Engineer: The target is the DMP19 C-terminal domain-containing protein, a DNA mimic protein from Burkholderiales.

Target sequence: MTQSLSERASEISTAEVKKVDGDVFKLPEAFQTVVVIETAQGIIDNGGLEYFFESDFLSKPPYAFFVDVFRRIGAEGVAHCIEAASRMFPFPDAHLYEGKRQLWLDSVKHDETHEFVGLSRRACGDESVFRKLADYVEKNRHAFDGV

Starting minibinder: MSVLFLLFLIIAHNRFFRNEFERLYRRYAPNYDELFDAFIDLVESTDEDADEDDFDDFFDSLSDEEKEVLERIMKRFENAYELLYYFAKRAFLR

Folding the sequences together gives this model.
Amino acid sequence: MTQSLSERASEISTAEVKKVDGDVFKLPEAFQTVVVIETAQGIIDNGGLEYFFESDFLSKPPYAFFVDVFRRIGAEGVAHCIEAASRMFPFPDAHLYEGKRQLWLDSVKHDETHEFVGLSRRACGDESVFRKLADYVEKNRHAFDGV
Amino acid sequence: MSVLFLLFLIIAHNRFFRNEFERLYRRYAPNYDELFDAFIDLVESTDEDADEDDFDDFFDSLSDEEKEVLERIMKRFENAYELLYYFAKRAFLR
Repeated sequence: MTQSLSERASEISTAEVKKVDGDVFKLPEAFQTVVVIETAQGIIDNGGLEYFFESDFLSKPPYAFFVDVFRRIGAEGVAHCIEAASRMFPFPDAHLYEGKRQLWLDSVKHDETHEFVGLSRRACGDESVFRKLADYVEKNRHAFDGV
Repeated sequence: MSVLFLLFLIIAHNRFFRNEFERLYRRYAPNYDELFDAFIDLVESTDEDADEDDFDDFFDSLSDEEKEVLERIMKRFENAYELLYYFAKRAFLR
């Protein structure tokens, strides 16, 4: 066998999000889960929560949506970190206001004693996330067999 | 220009995507450290005038198993690159 279920799920979910122009809210739950986790954790692993919160995502999901998806696969550690950090923005609806997010992130990211930095370090490189995603994909195998 | 060579160029010339490739490799091919080191040596020896023949020579020197491993990781990298384009496109391009 030349392709694992994990590889197939990633390939299929990528193809499906392309069909909806990046609008993850139009995806069936299984494809949405793969797209959101692979993208978000990939960014987090590359640059911590700073890179994640600097990012704008198509369809502008609120951060509670990301928290819900991480919890869906049982990745409670990263879900908690995103939730706690997202509540630190001193203005409502932070997901809509890139400029305000950037100003606040710049004000805290160099302070090694700030809670945001601690949460970022905890979320970055959490190896359980992709294991839990693989488990989720296995439990939802039928979603990927018919595509 | 082959898709593998195009992906190689992205990895060689962009620190974010090189990091992404390395993480994917370590996650999905942890038993192929010598292949990883050889590929990264090629990446580090590549300049702006990268020659596809040098990449092809490297690839052709690999065993069939090593080719399969590298192709599988490059495919995962391609998917990760496309996800950034289609879900986080505007964030990445800023």

All structures and binding changes here are computed predictions, not lab measurements.

The first design changes the binder's Arg76, Leu83 and Arg94 to Glu, and Ala91 to Leu. Is it predicted to bind less well than the start?

Analyst: Yes, far less well, with no reliable placement on the target. Originally, Arg76 hydrogen-bonds to target Ser6, Leu83 packs against Thr14, Val35 and Glu38, Ala91 touches Ser55, and Arg94 pairs with Glu98. New negative charges may repel this acidic surface, though no mutation is isolated. The start remains the running best.

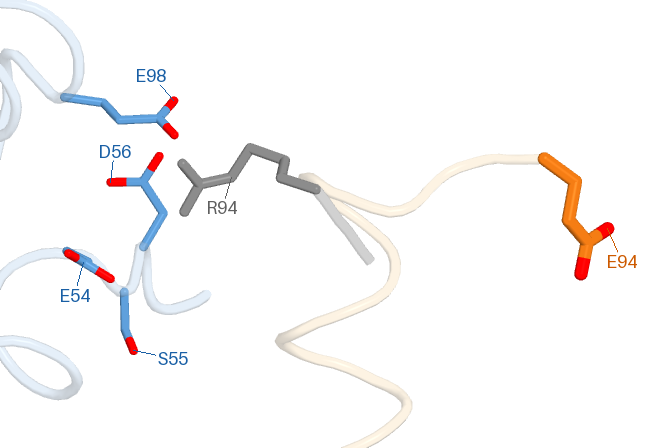
Arg94 to Glu overlaid on the earlier pose near Glu54 and Glu98, with the old side chain gray, the new orange and target residues blue. These views use one predicted model apiece and draw its polar contacts as dashes; the text counts only contacts that most of the models share.

Engineer: Is Tyr86 to Arg neutral for binding?

Analyst: No, it's predicted to be very detrimental, leaving the pose uncertain. Tyr86 lies against target Lys18, so arginine probably trades useful ring packing for charge repulsion.

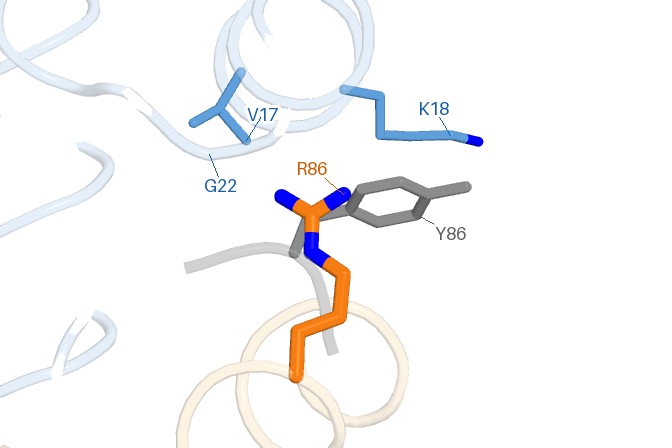
Tyr86 to Arg overlaid on the earlier pose near target Val17 and Lys18.

Engineer: Does Arg76 to His disrupt association?

Analyst: Yes, modelled association weakens. Histidine hydrogen-bonds to target Glu7 but loses Ser6. Being shorter and mostly uncharged, it may be less able to span both.

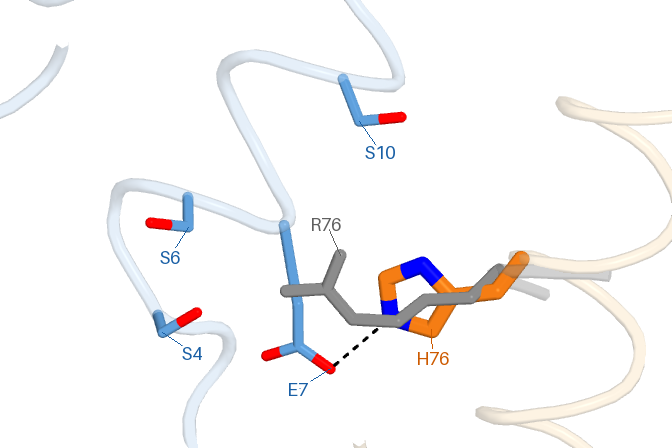
Arg76 to His near target Ser6 and Glu7.

Engineer: Take Lys75 to Pro, Leu83 to Asn, Tyr86 to Glu and Phe87 to Met. Does this design bind less well?

Analyst: Yes, predicted binding is far poorer, without a dependable pose. Lys75 normally pairs with target Glu11, while Phe87 fills a largely hydrophobic pocket including Val24, Val36, Phe57 and Phe66. Losing that ring, removing the packing at 83 and 86, or putting proline in a helix could each contribute.

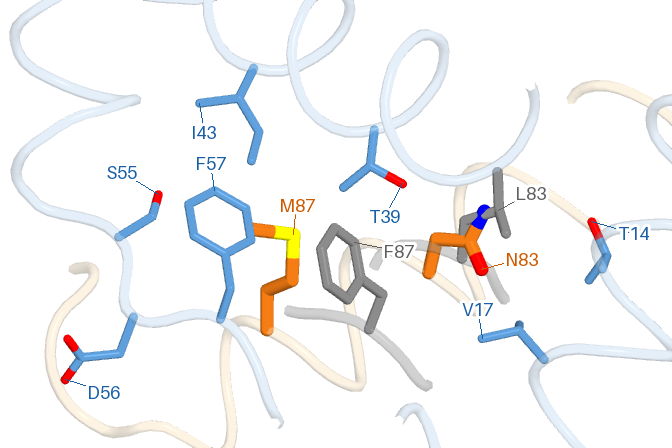
Phe87 to Met and Leu83 to Asn overlaid on the earlier pose near target Thr14, Thr39 and Phe57.

Engineer: Are Phe16 to Asn, Arg23 to His, Arg76 to Lys and Ala91 to Leu neutral together?

Analyst: No, they're expected to be very harmful, and no clear pose emerges. The mutations remove Phe16's ring from target Asn46 and Tyr51, and the arginines from Asp45 and Ser6. Their effects can't be separated.

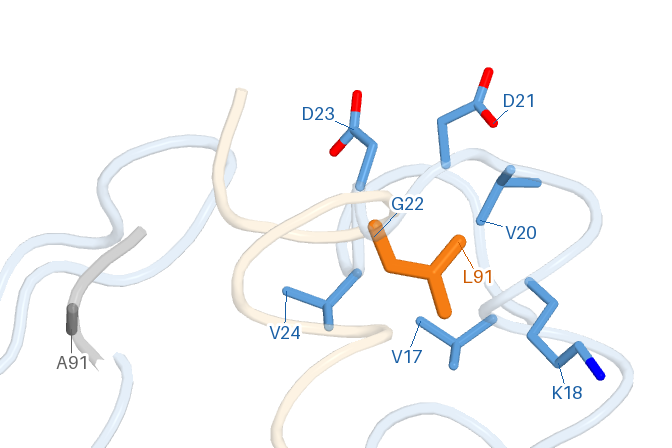
Ala91 to Leu overlaid on the earlier pose, with target Val17, Lys18 and Asp21.

Engineer: Do Arg27 to His, Asn79 to Gln, Tyr86 to Thr and Arg90 to Leu disrupt association?

Analyst: Yes, severely in the prediction, with no trustworthy placement. Asn79 and Arg90 make little contact beforehand. Arg27, however, pairs with target Asp45 and packs on Phe130, so replacing it or Tyr86 seems the likelier cause.

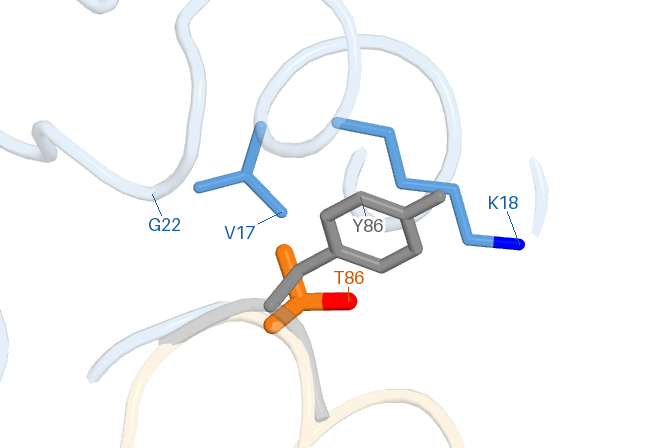
Tyr86 to Thr near target Val17 and Lys18.

Engineer: Does the Leu83 to Phe design bind less well than the running best?

Analyst: No, it's predicted to bind far better. Phenylalanine keeps leucine's contacts with target Thr14, Val35 and Glu38 and reaches Ser13, Val17 and Val34, probably filling the space between helices more fully. Binder Asn79 also gains a hydrogen bond to Thr14, although Arg27 and Lys75 lose their salt bridges. This becomes the running best.

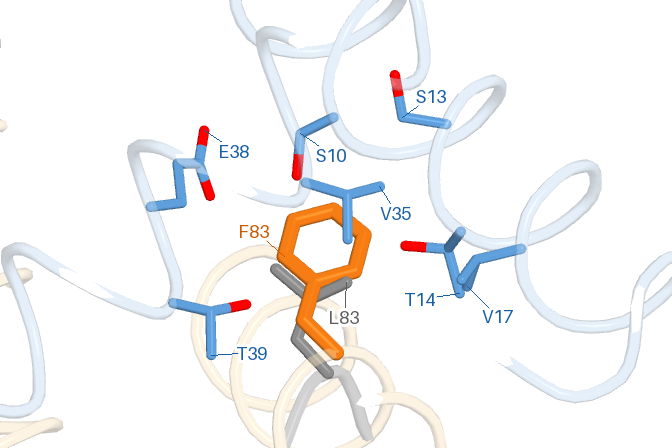
Leu83 to Phe among target Ser13, Thr14, Val17, Val35 and Glu38.

Engineer: Is Arg76 to Leu neutral?

Analyst: No, the computed loss is large and the pose unreliable. Leucine's side chain can neither hydrogen-bond to target Ser6 nor complement Glu7's charge, which may explain it.

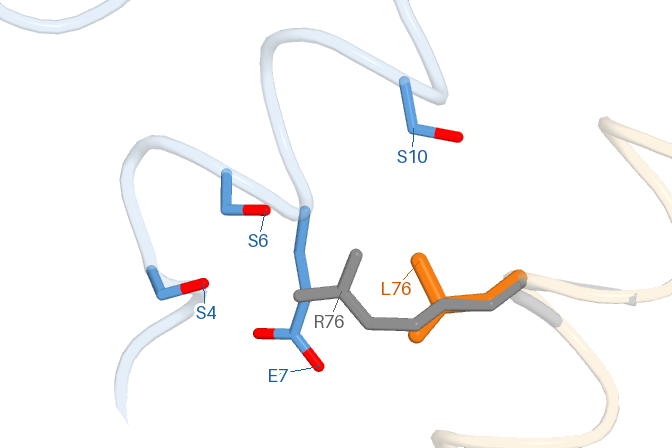
Arg76 to Leu overlaid on the earlier pose near target Ser6 and Glu7.

Engineer: Does Asn19 to His disrupt association?

Analyst: Yes, predicted association falls sharply. Histidine touches target Asn46 but loses asparagine's hydrogen bond, and binder Phe16 loses its backbone bond there too. Binder Glu20 picks up a bond to Asn46, apparently without compensating.

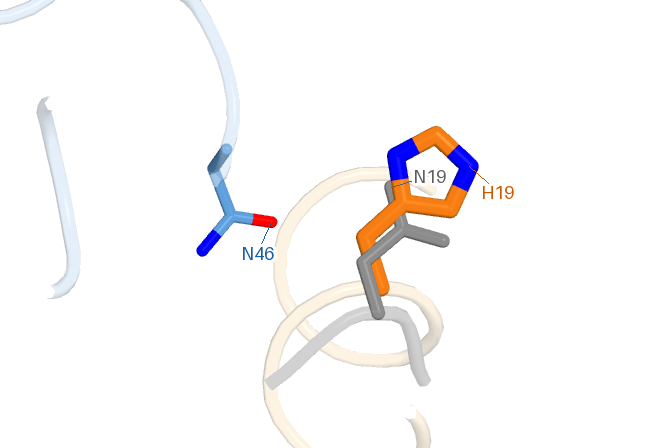
Asn19 to His beside target Asn46.

Engineer: With Phe16 to His, Asn79 to Val, Phe83 to Asn and Phe87 to Tyr, is binding weaker?

Analyst: Yes, it's expected to be much weaker, with no settled pose. Valine can't keep Asn79's side-chain hydrogen bonding near target Ser10 and Thr14, and Tyr87 would bring a hydroxyl to a greasy pocket. Packing at 16 and 83 may suffer too, so the cause stays open.

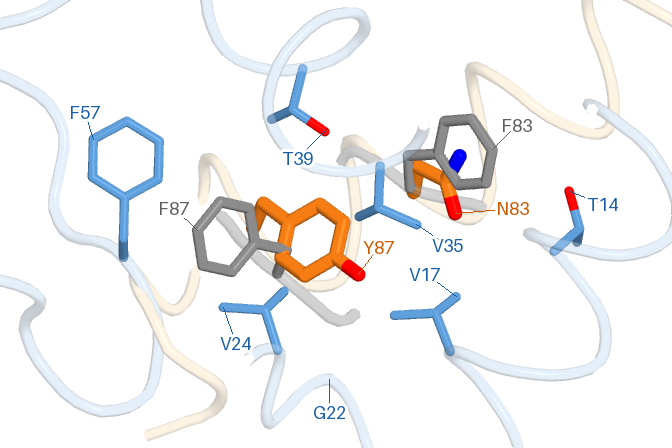
Phe87 to Tyr and Phe83 to Asn overlaid on the earlier pose near target Thr14, Val24, Val35 and Phe57.

Engineer: Is combining Arg23 to Asn, Phe83 to Gln, Lys89 to Asn and Phe92 to Lys neutral?

Analyst: No, it's predicted to be beneficial, and becomes the running best. Gln83 packs less widely than phenylalanine but hydrogen-bonds to target Thr14 and Glu38. Asn89 makes a backbone bond with Asp56, and Lys92 trades packing on Ile43 and Tyr51 for a salt bridge with Glu98. Asn23 loses arginine's bond to Gly42, while the Arg27 and Lys75 salt bridges return. Better polar pairing may explain the gain, but the credit belongs to the set.

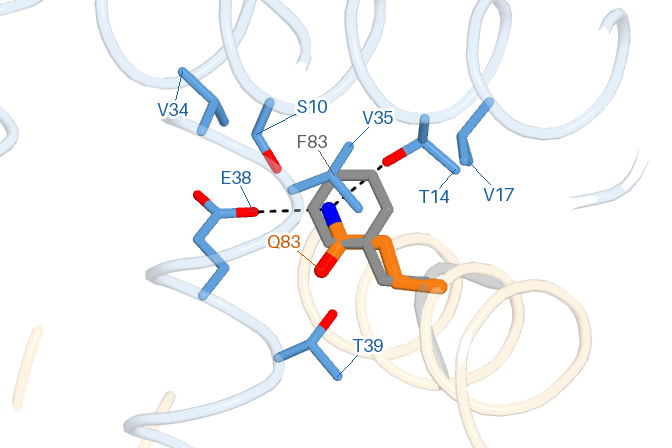
Phe83 to Gln near target Thr14, Val35 and Glu38.

Engineer: Does Ala80 to Arg disrupt association?

Analyst: Yes, strongly, as modelled. Alanine has no lasting contact, and arginine only grazes target Glu38 and Phe130. Binder Lys75, Arg76 and Glu82 lose packing on Glu11, Ser6 and Lys18 respectively, suggesting that the bulk shifts their helix.

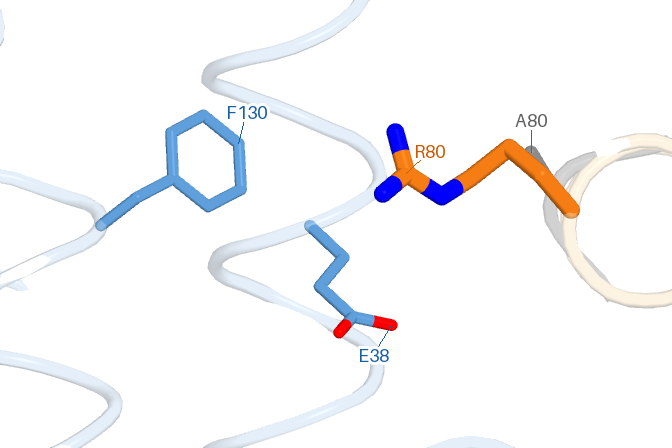
Ala80 to Arg near target Glu38 and Phe130.

Engineer: Does a design with Tyr28 to Glu, Ser45 to Glu, Arg76 to Leu and Asn79 to Tyr bind less well?

Analyst: Yes, far less well in the prediction. Neither glutamate holds a target contact. Leu76 touches target Glu7 but loses Ser6, while Tyr79 adds packing but loses the Ser10 hydrogen bond. Leu76 is a suspect, since it also hurts alone.

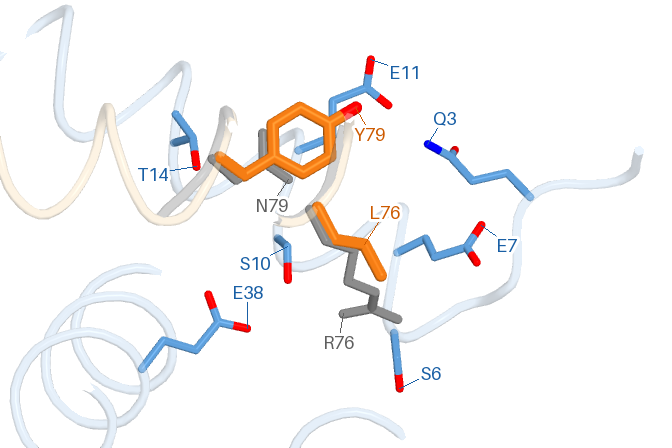
Asn79 to Tyr and Arg76 to Leu near target Ser6, Glu7, Ser10 and Thr14.

Engineer: Are Asn23 to Gln, Arg76 to Val, Glu82 to Arg and Ala88 to Val neutral together?

Analyst: No, they're predicted to be detrimental. Gln23 stays peripheral and Val88 keeps alanine's contact with target Phe57. Val76 loses Ser6, and reversing the charge at 82 removes the salt bridge with Lys18. Either loss could matter.

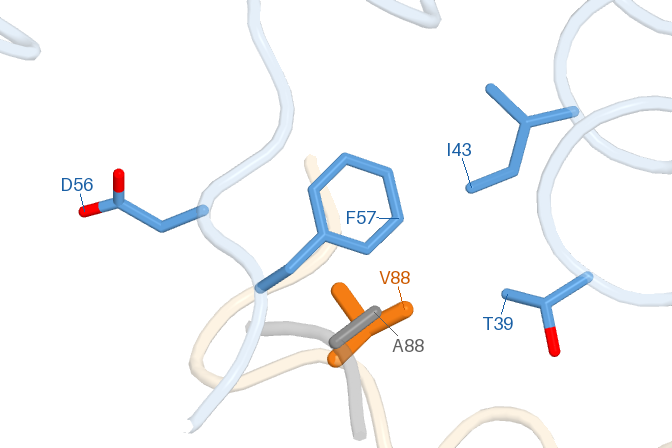
Ala88 to Val near target Ile43 and Phe57.

Engineer: Does Leu93 to Phe disrupt association?

Analyst: No, predicted association is about the same. Leucine skims target Ser55, whereas phenylalanine packs against Ile43, but binder Asn89 loses packing on Asp56. These may offset each other. The running best keeps leucine.

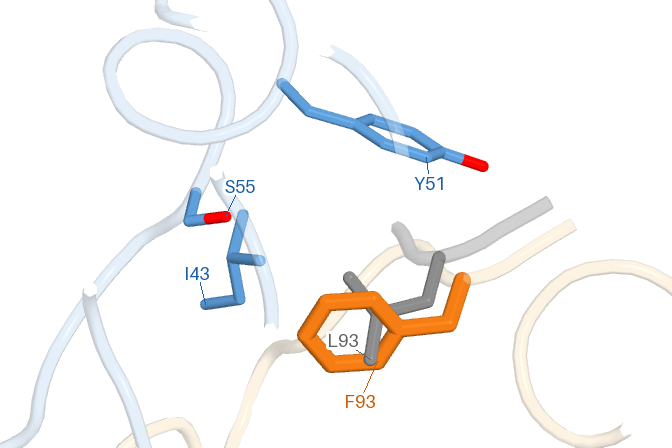
Leu93 to Phe near target Ile43, Tyr51 and Ser55.

Engineer: Do Tyr28 to Glu, Asp54 to Leu, Asn79 to Tyr and Gln83 to Ile weaken binding?

Analyst: Yes, the predicted drop is large. Glu28 and Leu54 make no stable target contact. Ile83 still packs on target Thr14 and Val35 but loses glutamine's hydrogen bonds, and Tyr79 loses the one to Ser10. The Arg27 and Lys75 salt bridges vanish, as in the other design containing Glu28 and Tyr79, though neither mutation is isolated.

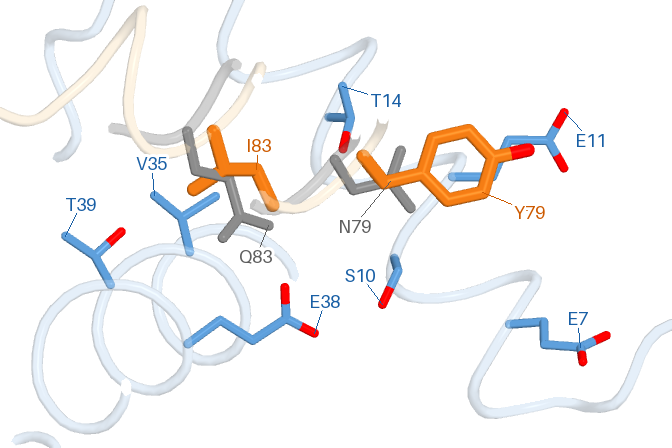
Gln83 to Ile and Asn79 to Tyr near target Ser10, Thr14, Val35 and Glu38.

Engineer: Which design is best overall?

Analyst: The one carrying Arg23 to Asn, Leu83 to Gln, Lys89 to Asn and Phe92 to Lys. It has a confidently modelled interface and is predicted to bind far better than the start.

Final sequence: MSVLFLLFLIIAHNRFFRNEFENLYRRYAPNYDELFDAFIDLVESTDEDADEDDFDDFFDSLSDEEKEVLERIMKRFENAYEQLYYFANRAKLR

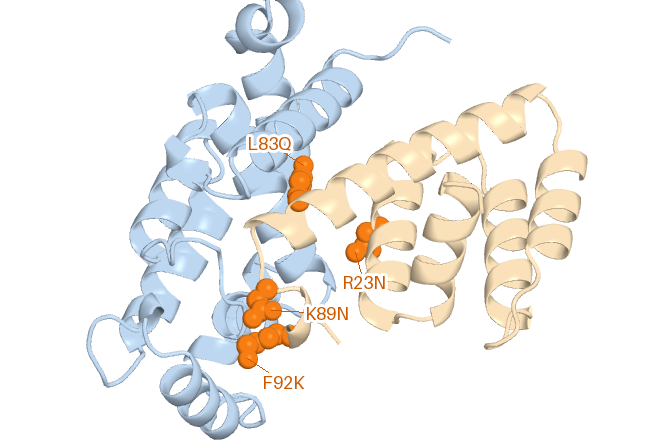
The final complex, with the target pale blue, the binder pale orange and side chains differing from the start as orange spheres.

Engineer: What does this target want from a binder?

Analyst: The predictions favor a hydrophobic anchor surrounded by matched polar contacts. Binder Phe87 fills the pocket around target Val24 and Phe66, and Phe16 covers Ile43 and Tyr51, although neither is changed alone. Single mutations support Arg76 at target Ser6 and Glu7, Asn19 at Asn46, Tyr86 against Lys18, and a small residue at 80.

Binder position 83 does well with phenylalanine's broad packing or, alongside Asn23, Asn89 and Lys92, glutamine's hydrogen bonds. The best design also pairs Arg27, Lys75 and Lys92 with target acids, and Glu82 with Lys18.

The predictions argue against shortening Arg76 or making it hydrophobic, putting positive charge at 86, and adding bulk at 19 or 80.